# An antibody Fv against a bacterial DUF4440 protein

The Fv covers a patch of a bacterial DUF4440 domain-containing protein where a strand runs into an acid-rich helix. Aromatic and aliphatic side chains lie among the carboxylates, with arginines around them. All structures and binding effects described here come from computation, and none has been measured.

Target: MDARLAARELRALEPIFHRSAAGSPRSAFEAMVDEQYWEVGASGAVYEREFVLDVVEERHRGEPEDRGLHVDDFAVRLLEGDTWLVTYALLQDERHSRRSTIWQRRGERWVALYHQGTLS

Starting Fv: VH: QVQLVQSGAEVKKPGSSVKVSCKASGYTFTDYAHHWVRQAPGQGLEWIGVIVPGLDLLAYNQKFKGRATITADKSTSTAYMELSSLRSEDTAVYYCARTNPPSSIDAYSMDVWGQGTLVTVSS VL: QIQLTQSPSSLSASVGDRVTITCSASSSSDRLYWYQQKPGKAPKAWIYKISNLHSGVPSRFSGSGSGTDYTLTISSLQPEDFATYYCQQTDSLRRTFGGGTKVEIK

A model of the two together, with the target as the first chain:
């Protein structure tokens, strides 16, 4: 897969679970994550797949809202096979963090394996 | 020692507001969801809402939306619940509780509760 | 929105009796929890995910569920078991409690 195409497609998916439409069903987010998906929040907390899906479902309830998200330093790197590393800086209001997500291309879809934030 | 300590009892008049505090200790406050639950005298438990401070996430029972405001102060590990436009039927014990972290065997259980705060609304 | 109907609302029983409390939900879920509450005290986590006992809960307690019907059973009621029991189900991060079942001394 061409790295330019991967970067465009993955940039459209990051920040992970961002709100692109009102009232997305939980099944859409379930399709975006691996069965063993887990993440570390910017505070260092460990969240397993089911809790993350609960959080995402709750955030997407109702009307979309502007979060003031700004992404800098977006980069993708092929690790091996169909597995890619995404890294970026995220500014959310006045809060800075560095983000990493491991994505895998499965057919014509992207599936996240892991996400980590670190306050910076 | 893991605990939640709530502010003291309050007596309020109808139409006023009350703000109850819930201070967490013995664990990393921002790693947990914190809930507010009330219990009117002789009645059952009623869920008010939840805050996940580490994710800046809030959800409310529709019954209380517009009157309840849940906040958190990360620097003091304290959750707050404010209820406005008080009525006599808001007389209850107000509890805060956390849910277990996602990685625990008993995930999502309300495993630690505050001692409760009695709010009495009378004219 | 989850609806939980808990029955009976109260019951009277003797020490040594078998007690069964039911909780009917509007939807099926493995996220069904039970809490014990004694007068003047906060609830205690009792059973998680339908059938698993929290630490320190006596083995005379058990939980079960099929479809949308869930039960808490006490095989041989003891004096310390006289309390109110609440079921709870979750929808995402949201919580719904049943109306409670008060277990009293006969």
């Amino acid at each position: 897969m061409d790295a330019r195409l991967a970067a465009r497609e993955l940039r459209a998916l990051e920040p992970i679970f961002h709100r692109s439409a009102a009232g997305s069903p939980r099944s859409a987010f379930e399709a975006m994550v691996d069965e063993q998906y887990w993440e570390v929040g910017a505070s260092g907390a460990v969240y397993e797949r089911e809790f993350v899906l609960d959080v995402v479902e709750e955030r997407h309830r109702g009307e979309p809202e502007d979060r003031g998200l700004h992404v800098d330093d977006f980069a993708v790197r092929l690790l091996e096979g169909d597995t890619w590393l995404v890294t970026y800086a995220l500014l959310q209001d006045e809060r800075h963090s560095r983000r990493s997500t491991i994505w895998q291309r499965r057919g014509e879809r992207w599936v996240a394996l892991y996400h980590q934030g670190t306050l910076s | 020692q893991v605990q939640l300590v709530q502010s003291g009892a309050e007596v309020k008049k109808p139409g006023s507001s009350v703000k109850v505090s819930c201070k967490a200790s013995g664990y990393t406050f921002t790693d947990y969801a914190h809930h507010w639950v009330r219990q009117a005298p002789g009645q059952g438990l009623e869920w008010i809402g939840v805050i996940v401070p580490g994710l800046d996430l809030l959800a409310y029972n529709q019954k209380f939306k517009g009157r309840a405001t849940i906040t958190a102060d990360k620097s003091t590990s304290t959750a707050y619940m404010e209820l406005s436009s008080l009525r006599s039927e808001d007389t209850a014990v107000y509890y805060c509780a956390r849910t277990n972290p996602p990685s625990s065997i008993d995930a999502y259980s309300m495993d630690v509760w505050g001692q409760g705060t009695l709010v009495t609304v009378s004219s | 929105q989850i609806q939980l109907t808990q029955s009976p609302s109260s019951l009277s029983a003797s020490v040594g009796d078998r007690v069964t409390i039911t909780c009917s939900a509007s939807s099926s879920s493995d996220r069904l929890y039970w809490y014990q509450q004694k007068p003047g005290k906060a609830p205690k986590a009792w059973i998680y995910k339908i059938s698993n006992l929290h630490s320190g809960v006596p083995s005379r307690f058990s939980g079960s569920g099929s479809g949308t019907d869930y039960t808490l059973t006490i095989s041989s009621l003891q004096p310390e078991d006289f309390a109110t029991y609440y079921c709870q189900q979750t929808d995402s991060l949201r919580r719904t409690f049943g109306g409670g079942t008060k277990v009293e001394i006969k």

Binder residues carry H: for the heavy chain or L: for the light chain, and target residues have no prefix. Numbering is sequential along each chain. Each mutant is compared with the parent, the best design up to that point.

## 1. H:L57→M

H:L57→M ranks about level with the parent and is not kept. This CDR-H2 leucine lies against V55, E58 and R59 on the helix, and methionine reaches the same residues. Some contacts elsewhere shift, but either hydrophobic side chain appears to serve.

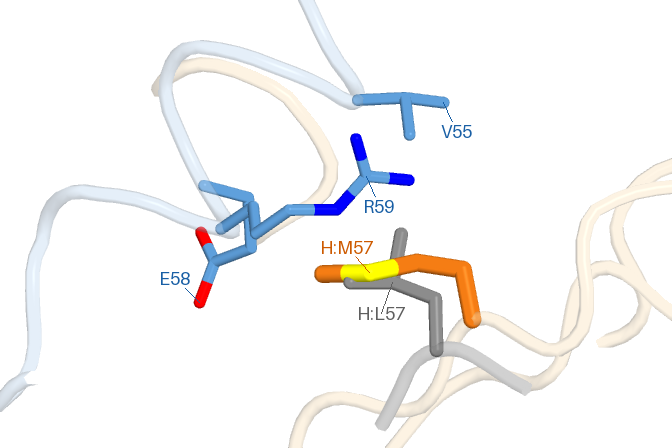
H:L57→M beside V55, E58 and R59, with the old side chain gray, the new one orange and target residues blue. In every panel, a dashed line is a polar contact in that particular model; the text counts only contacts that most of the models share.

## 2. L:R94→E

With L:R94→E the modelled interface deteriorates sharply. The CDR-L3 arginine forms a salt bridge with E58 and rests against R61 despite their shared charge. The mutant cannot be placed reliably, so its contacts are unknown, but repulsion between the new carboxylate and E58 is a plausible cause.

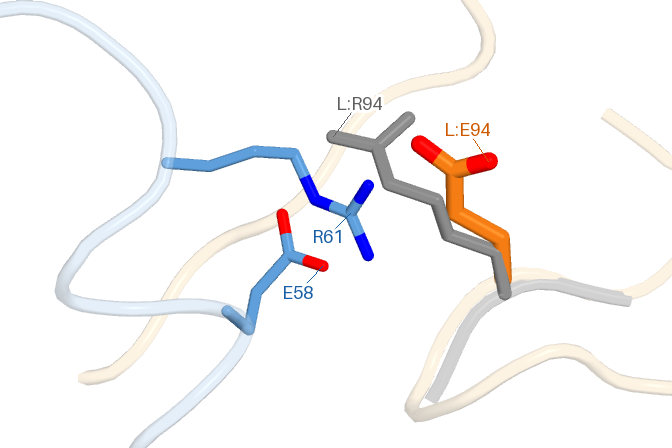
L:R94→E superimposed on the parent's pose, with E58 and R61.

## 3. L:R31→I/L:D91→Y/L:L93→G

This light-chain triple mutant scores far below the parent. Beforehand, L:R31 in CDR-L1 pairs with E50 and D54, while in CDR-L3, L:D91 pairs with R61 and L:L93 covers F51, D54 and V55. No dependable binding mode emerges afterward. Removing both charges and a packing side chain probably undermines the hold on the helix, though the blame cannot be apportioned.

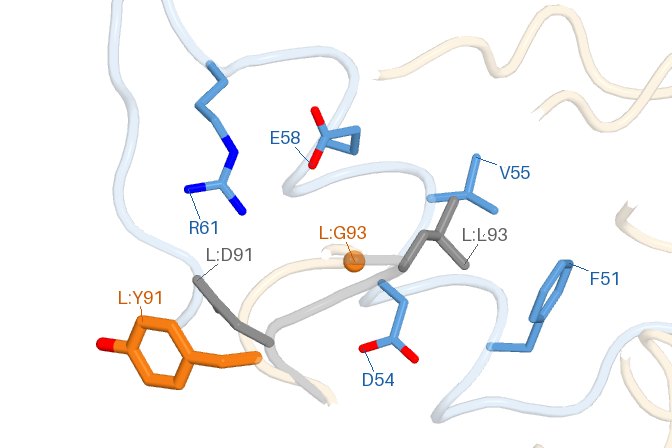
L:L93→G and L:D91→Y overlaid on the parent's pose, with F51, D54, V55, E58 and R61.

## 4. H:L55→Y/H:Y108→L/L:R31→H

Together these mutations are computed to be strongly unfavorable. In the parent, H:L55 in CDR-H2 sits against Y47 and V55, H:Y108 in CDR-H3 contacts F51 and hydrogen-bonds to its backbone, and L:R31 supplies salt bridges. Tyrosine adds bulk, leucine lacks a hydroxyl, and histidine is mostly neutral. Any of these could matter, and the mutant's placement is too uncertain to say which.

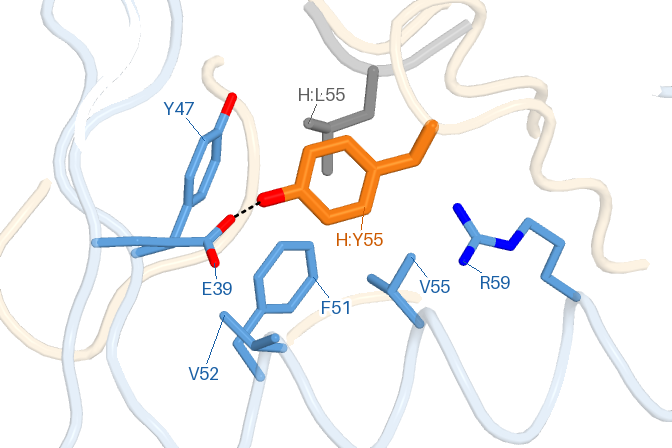
H:L55→Y among E39, Y47, F51, V52, V55 and R59.

## 5. H:L55→D

H:L55→D alone ranks far lower, leaving the starting design as parent. The model finds no convincing docking for it. The likely reason is that Y47 and V55 offer a hydrophobic seat, which suits leucine but cannot compensate a carboxylate for losing its water.

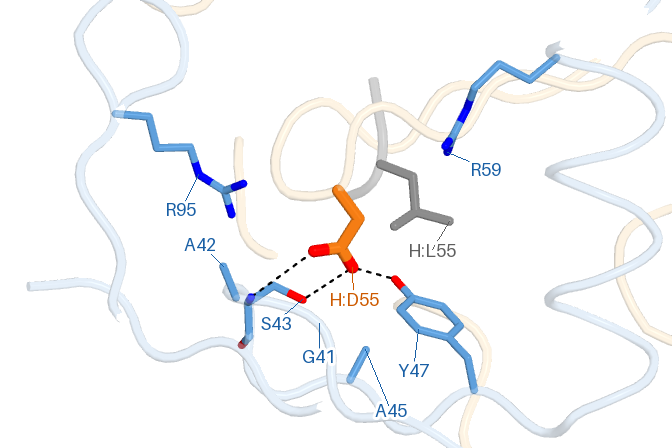
H:L55→D with G41, A42, S43, A45, Y47, R59 and R95.

## 6. H:L58→T

The modelled interface improves with H:L58→T, and this mutant becomes the parent. The CDR-H2 leucine only grazes E58, and threonine makes no persistent contact with the target. Elsewhere, L:L93 gains packing against E58, but the contacts do not really explain the result.

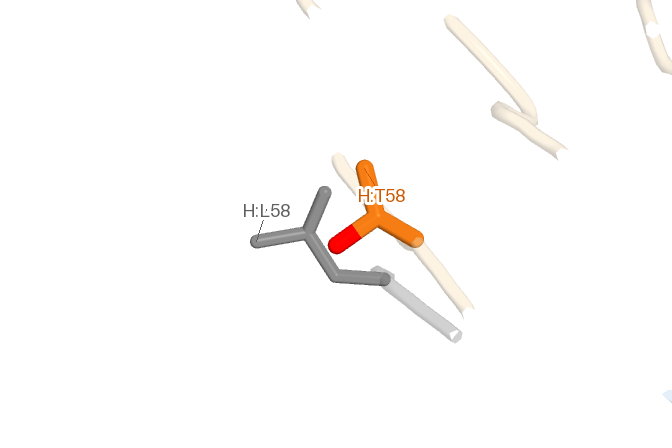
H:L58→T, with no target residue near enough to draw.

## 7. H:A33→V

H:A33→V scores above the parent and is carried forward. Alanine at this CDR-H1 position has no lasting contact, whereas valine reaches F51. CDR-H3 also gains: H:P102 lies against Y47 and makes a main-chain hydrogen bond with E48, and H:S103 meets V46. The extra methyl groups probably fill space beside the phenyl ring and may help seat that loop along the strand.

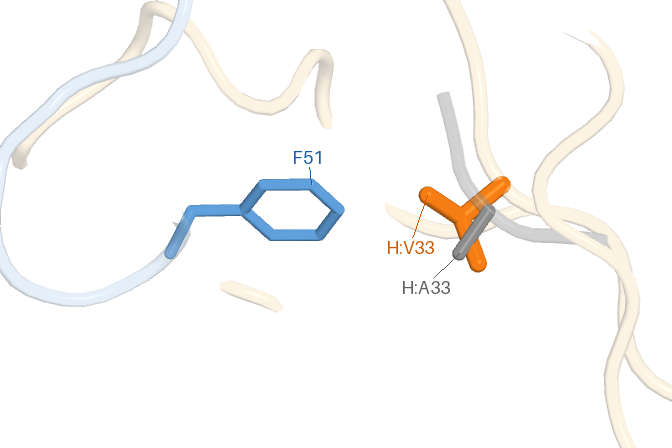
H:A33→V next to F51.

## 8. L:R31→D

The charge reversal L:R31→D is computed to be unfavorable and is dropped. Arginine bridges to E50 and D54, although it lies near R26; aspartate engages none of them. Complementing the acids seems to matter more than avoiding the nearby positive charge.

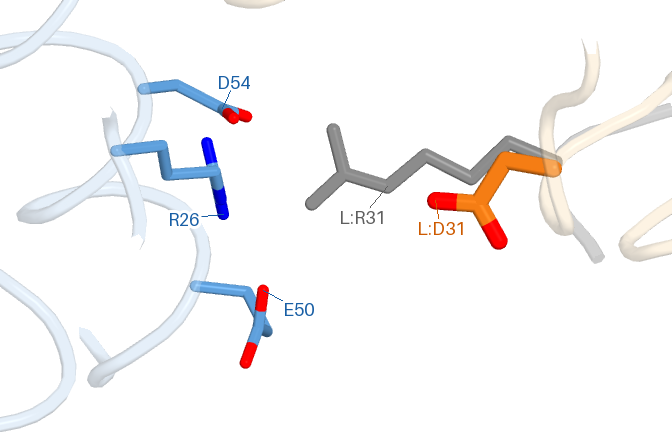
L:R31→D with R26, E50 and D54.

## 9. H:V33→M/H:P102→N/L:L93→H

This combination ranks far lower than the parent. Methionine still touches F51. Asparagine hydrogen-bonds to the backbone of V46 and Y47 and leans on V46, but gives up proline's packing against Y47 and F51 and its main-chain bond to E48. Histidine keeps F51 and D54 while losing E58. Disturbed seating of CDR-H3 is a reasonable suspect, though no mutation is isolated.

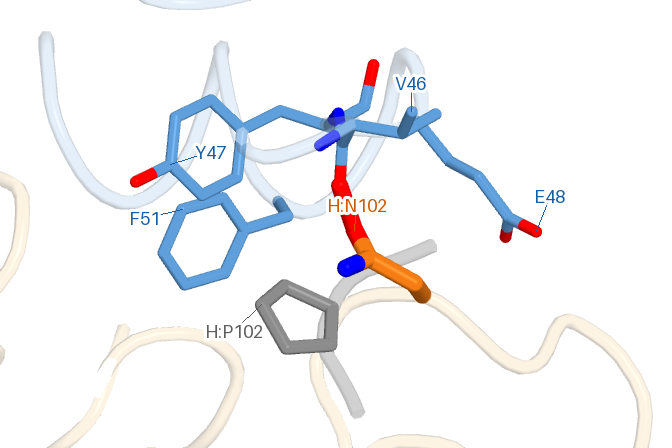
H:P102→N alongside V46, Y47, E48 and F51.

## 10. H:M110→L

H:M110→L is computed to be roughly neutral, so the parent stays. Neither side chain at this CDR-H3 position keeps contact with the target, consistent with a conservative swap having little effect.

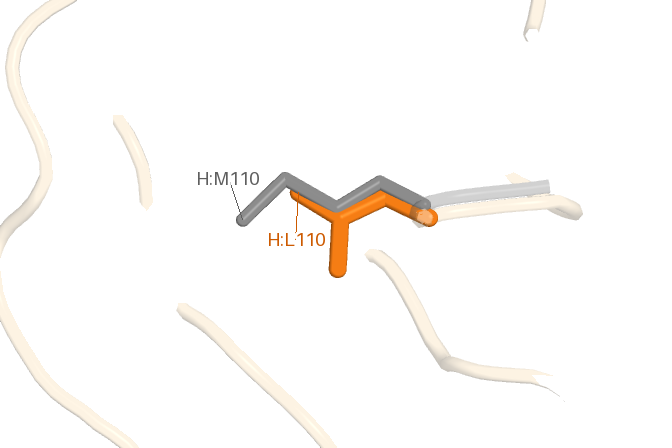
H:M110→L, with no target residue within drawing range.

## 11. H:N100→G/H:I105→R/H:M110→L

These CDR-H3 mutations are computed to be favorable, and all three pass into the new parent. H:I105 lies against E48, whereas the arginine lies against E50. A positive charge may suit this acidic neighborhood, although no salt bridge is seen. The other two positions have no stable target contact before or after. Since H:M110→L alone is neutral, the gain more likely involves the arginine, the backbone freedom of glycine, or both.

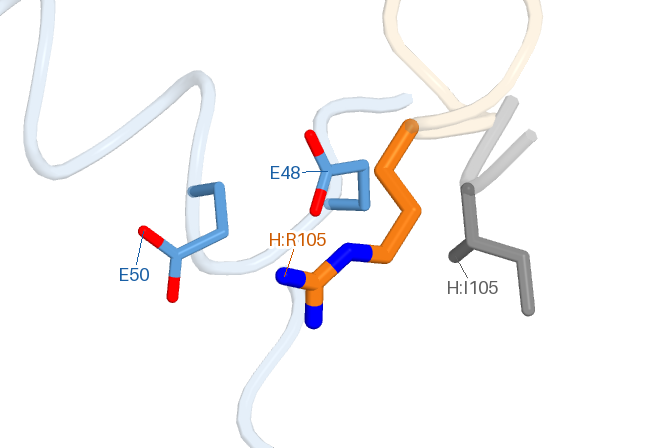
H:I105→R with E48 and E50.

## 12. H:T30→S/H:S103→R/H:R105→S

The modelled interface deteriorates with this set, which is discarded. Threonine and serine at H:30 both merely brush the target. H:R103 gains a salt bridge to E48 and contacts W38 as well as V46, but serine's main-chain bond to V46 disappears. H:S105 loses E50, and H:P102 loses its hold on Y47, E48 and F51. The new salt bridge apparently cannot repay those losses.

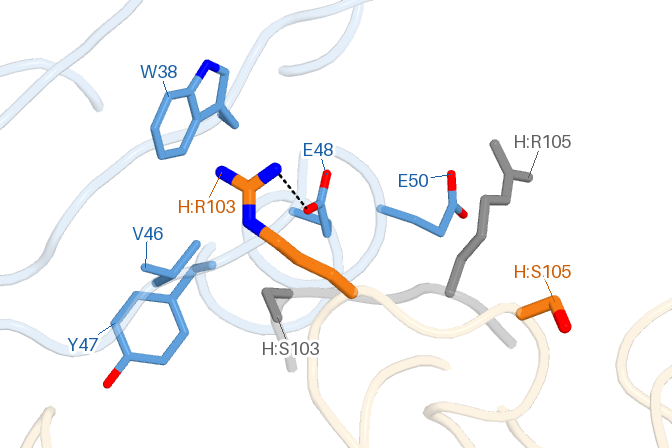
H:S103→R and H:R105→S with W38, V46, Y47, E48 and E50.

## 13. H:D111→V

H:D111→V leaves the ranking essentially unchanged and is not retained. Neither residue at the base of CDR-H3 engages the target consistently, so this charge seems to matter little to the modelled interface.

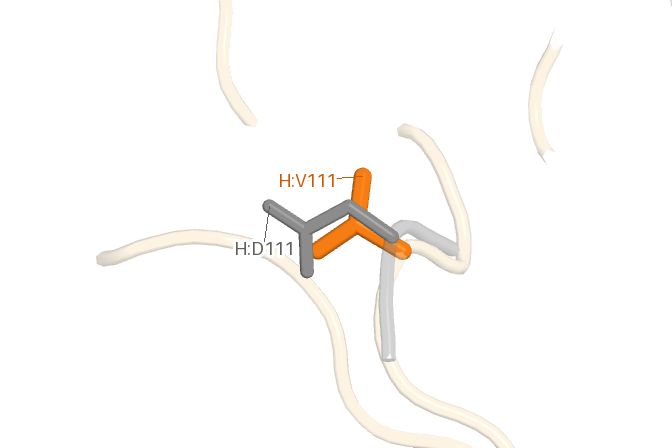
H:D111→V, with no target residue close enough to show.

## 14. H:L55→I/H:L57→R/H:S103→Y

This mutant scores below the parent. Isoleucine at H:55 retains V55 but loses Y47. Arginine at H:57 trades V55 for R59, bringing positive charges together. Tyrosine at H:103 still contacts V46, but without the main-chain hydrogen bond. Each is a plausible cost, and their shares cannot be separated.

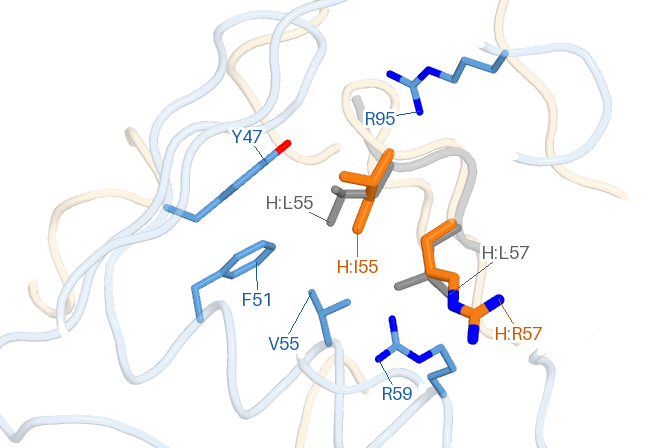
H:L55→I and H:L57→R with Y47, F51, V55, R59 and R95.

## 15. L:R94→S

L:R94→S scores about the same as the parent, which keeps its arginine. Serine forfeits the E58 salt bridge and the packing against R61, but also removes the like-charge approach to R61, and these effects may cancel. The large drop with glutamate in mutant 2 therefore probably reflects the added negative charge more than the missing bridge.

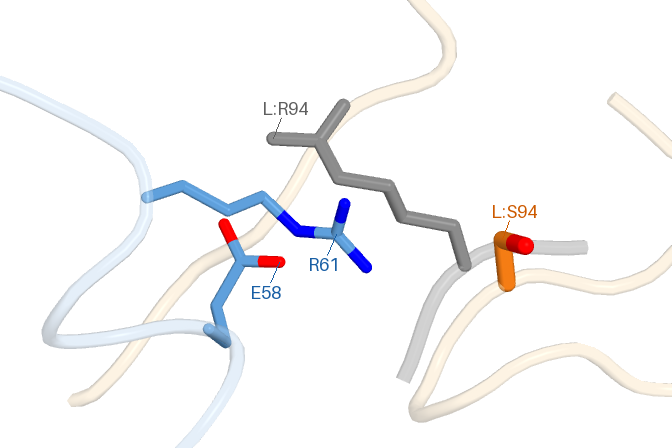
L:R94→S with E58 and R61.

## The best design and what the target wants

Mutant 11 is the best overall, ranking far higher than the start with a confidently predicted interface. It carries H:A33→V/H:L58→T/H:N100→G/H:I105→R/H:M110→L.

Final Fv: VH: QVQLVQSGAEVKKPGSSVKVSCKASGYTFTDYVHHWVRQAPGQGLEWIGVIVPGLDLTAYNQKFKGRATITADKSTSTAYMELSSLRSEDTAVYYCARTGPPSSRDAYSLDVWGQGTLVTVSS VL: QIQLTQSPSSLSASVGDRVTITCSASSSSDRLYWYQQKPGKAPKAWIYKISNLHSGVPSRFSGSGSGTDYTLTISSLQPEDFATYYCQQTDSLRRTFGGGTKVEIK

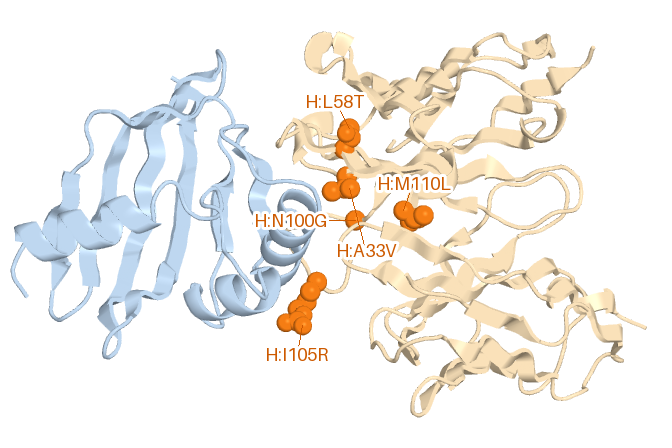
The final complex, with the target pale blue, the binder pale orange and side chains that differ from the start as orange spheres.

The predictions favor hydrophobic cover over Y47, F51 and V55. Valine at H:33 joins H:V52, H:P102, H:Y108 and L:L93 around F51. Leucine at H:55 spans Y47 and V55, and either leucine or methionine serves at H:57. Along the strand, they favor H:P102 and H:S103, whose main chains bond to E48 and V46.

Near the acids E50 and D54, the preferred design has arginine at L:31 and H:105, although the latter is only tested alongside other mutations. L:94 accepts arginine or serine. Threonine is favored at H:58 without a clear contact explanation.

The predictions disfavor carboxylates at H:55, L:31 and L:94, and combinations that sacrifice the aromatic packing or backbone pairing of CDR-H3, even when they add polar contacts.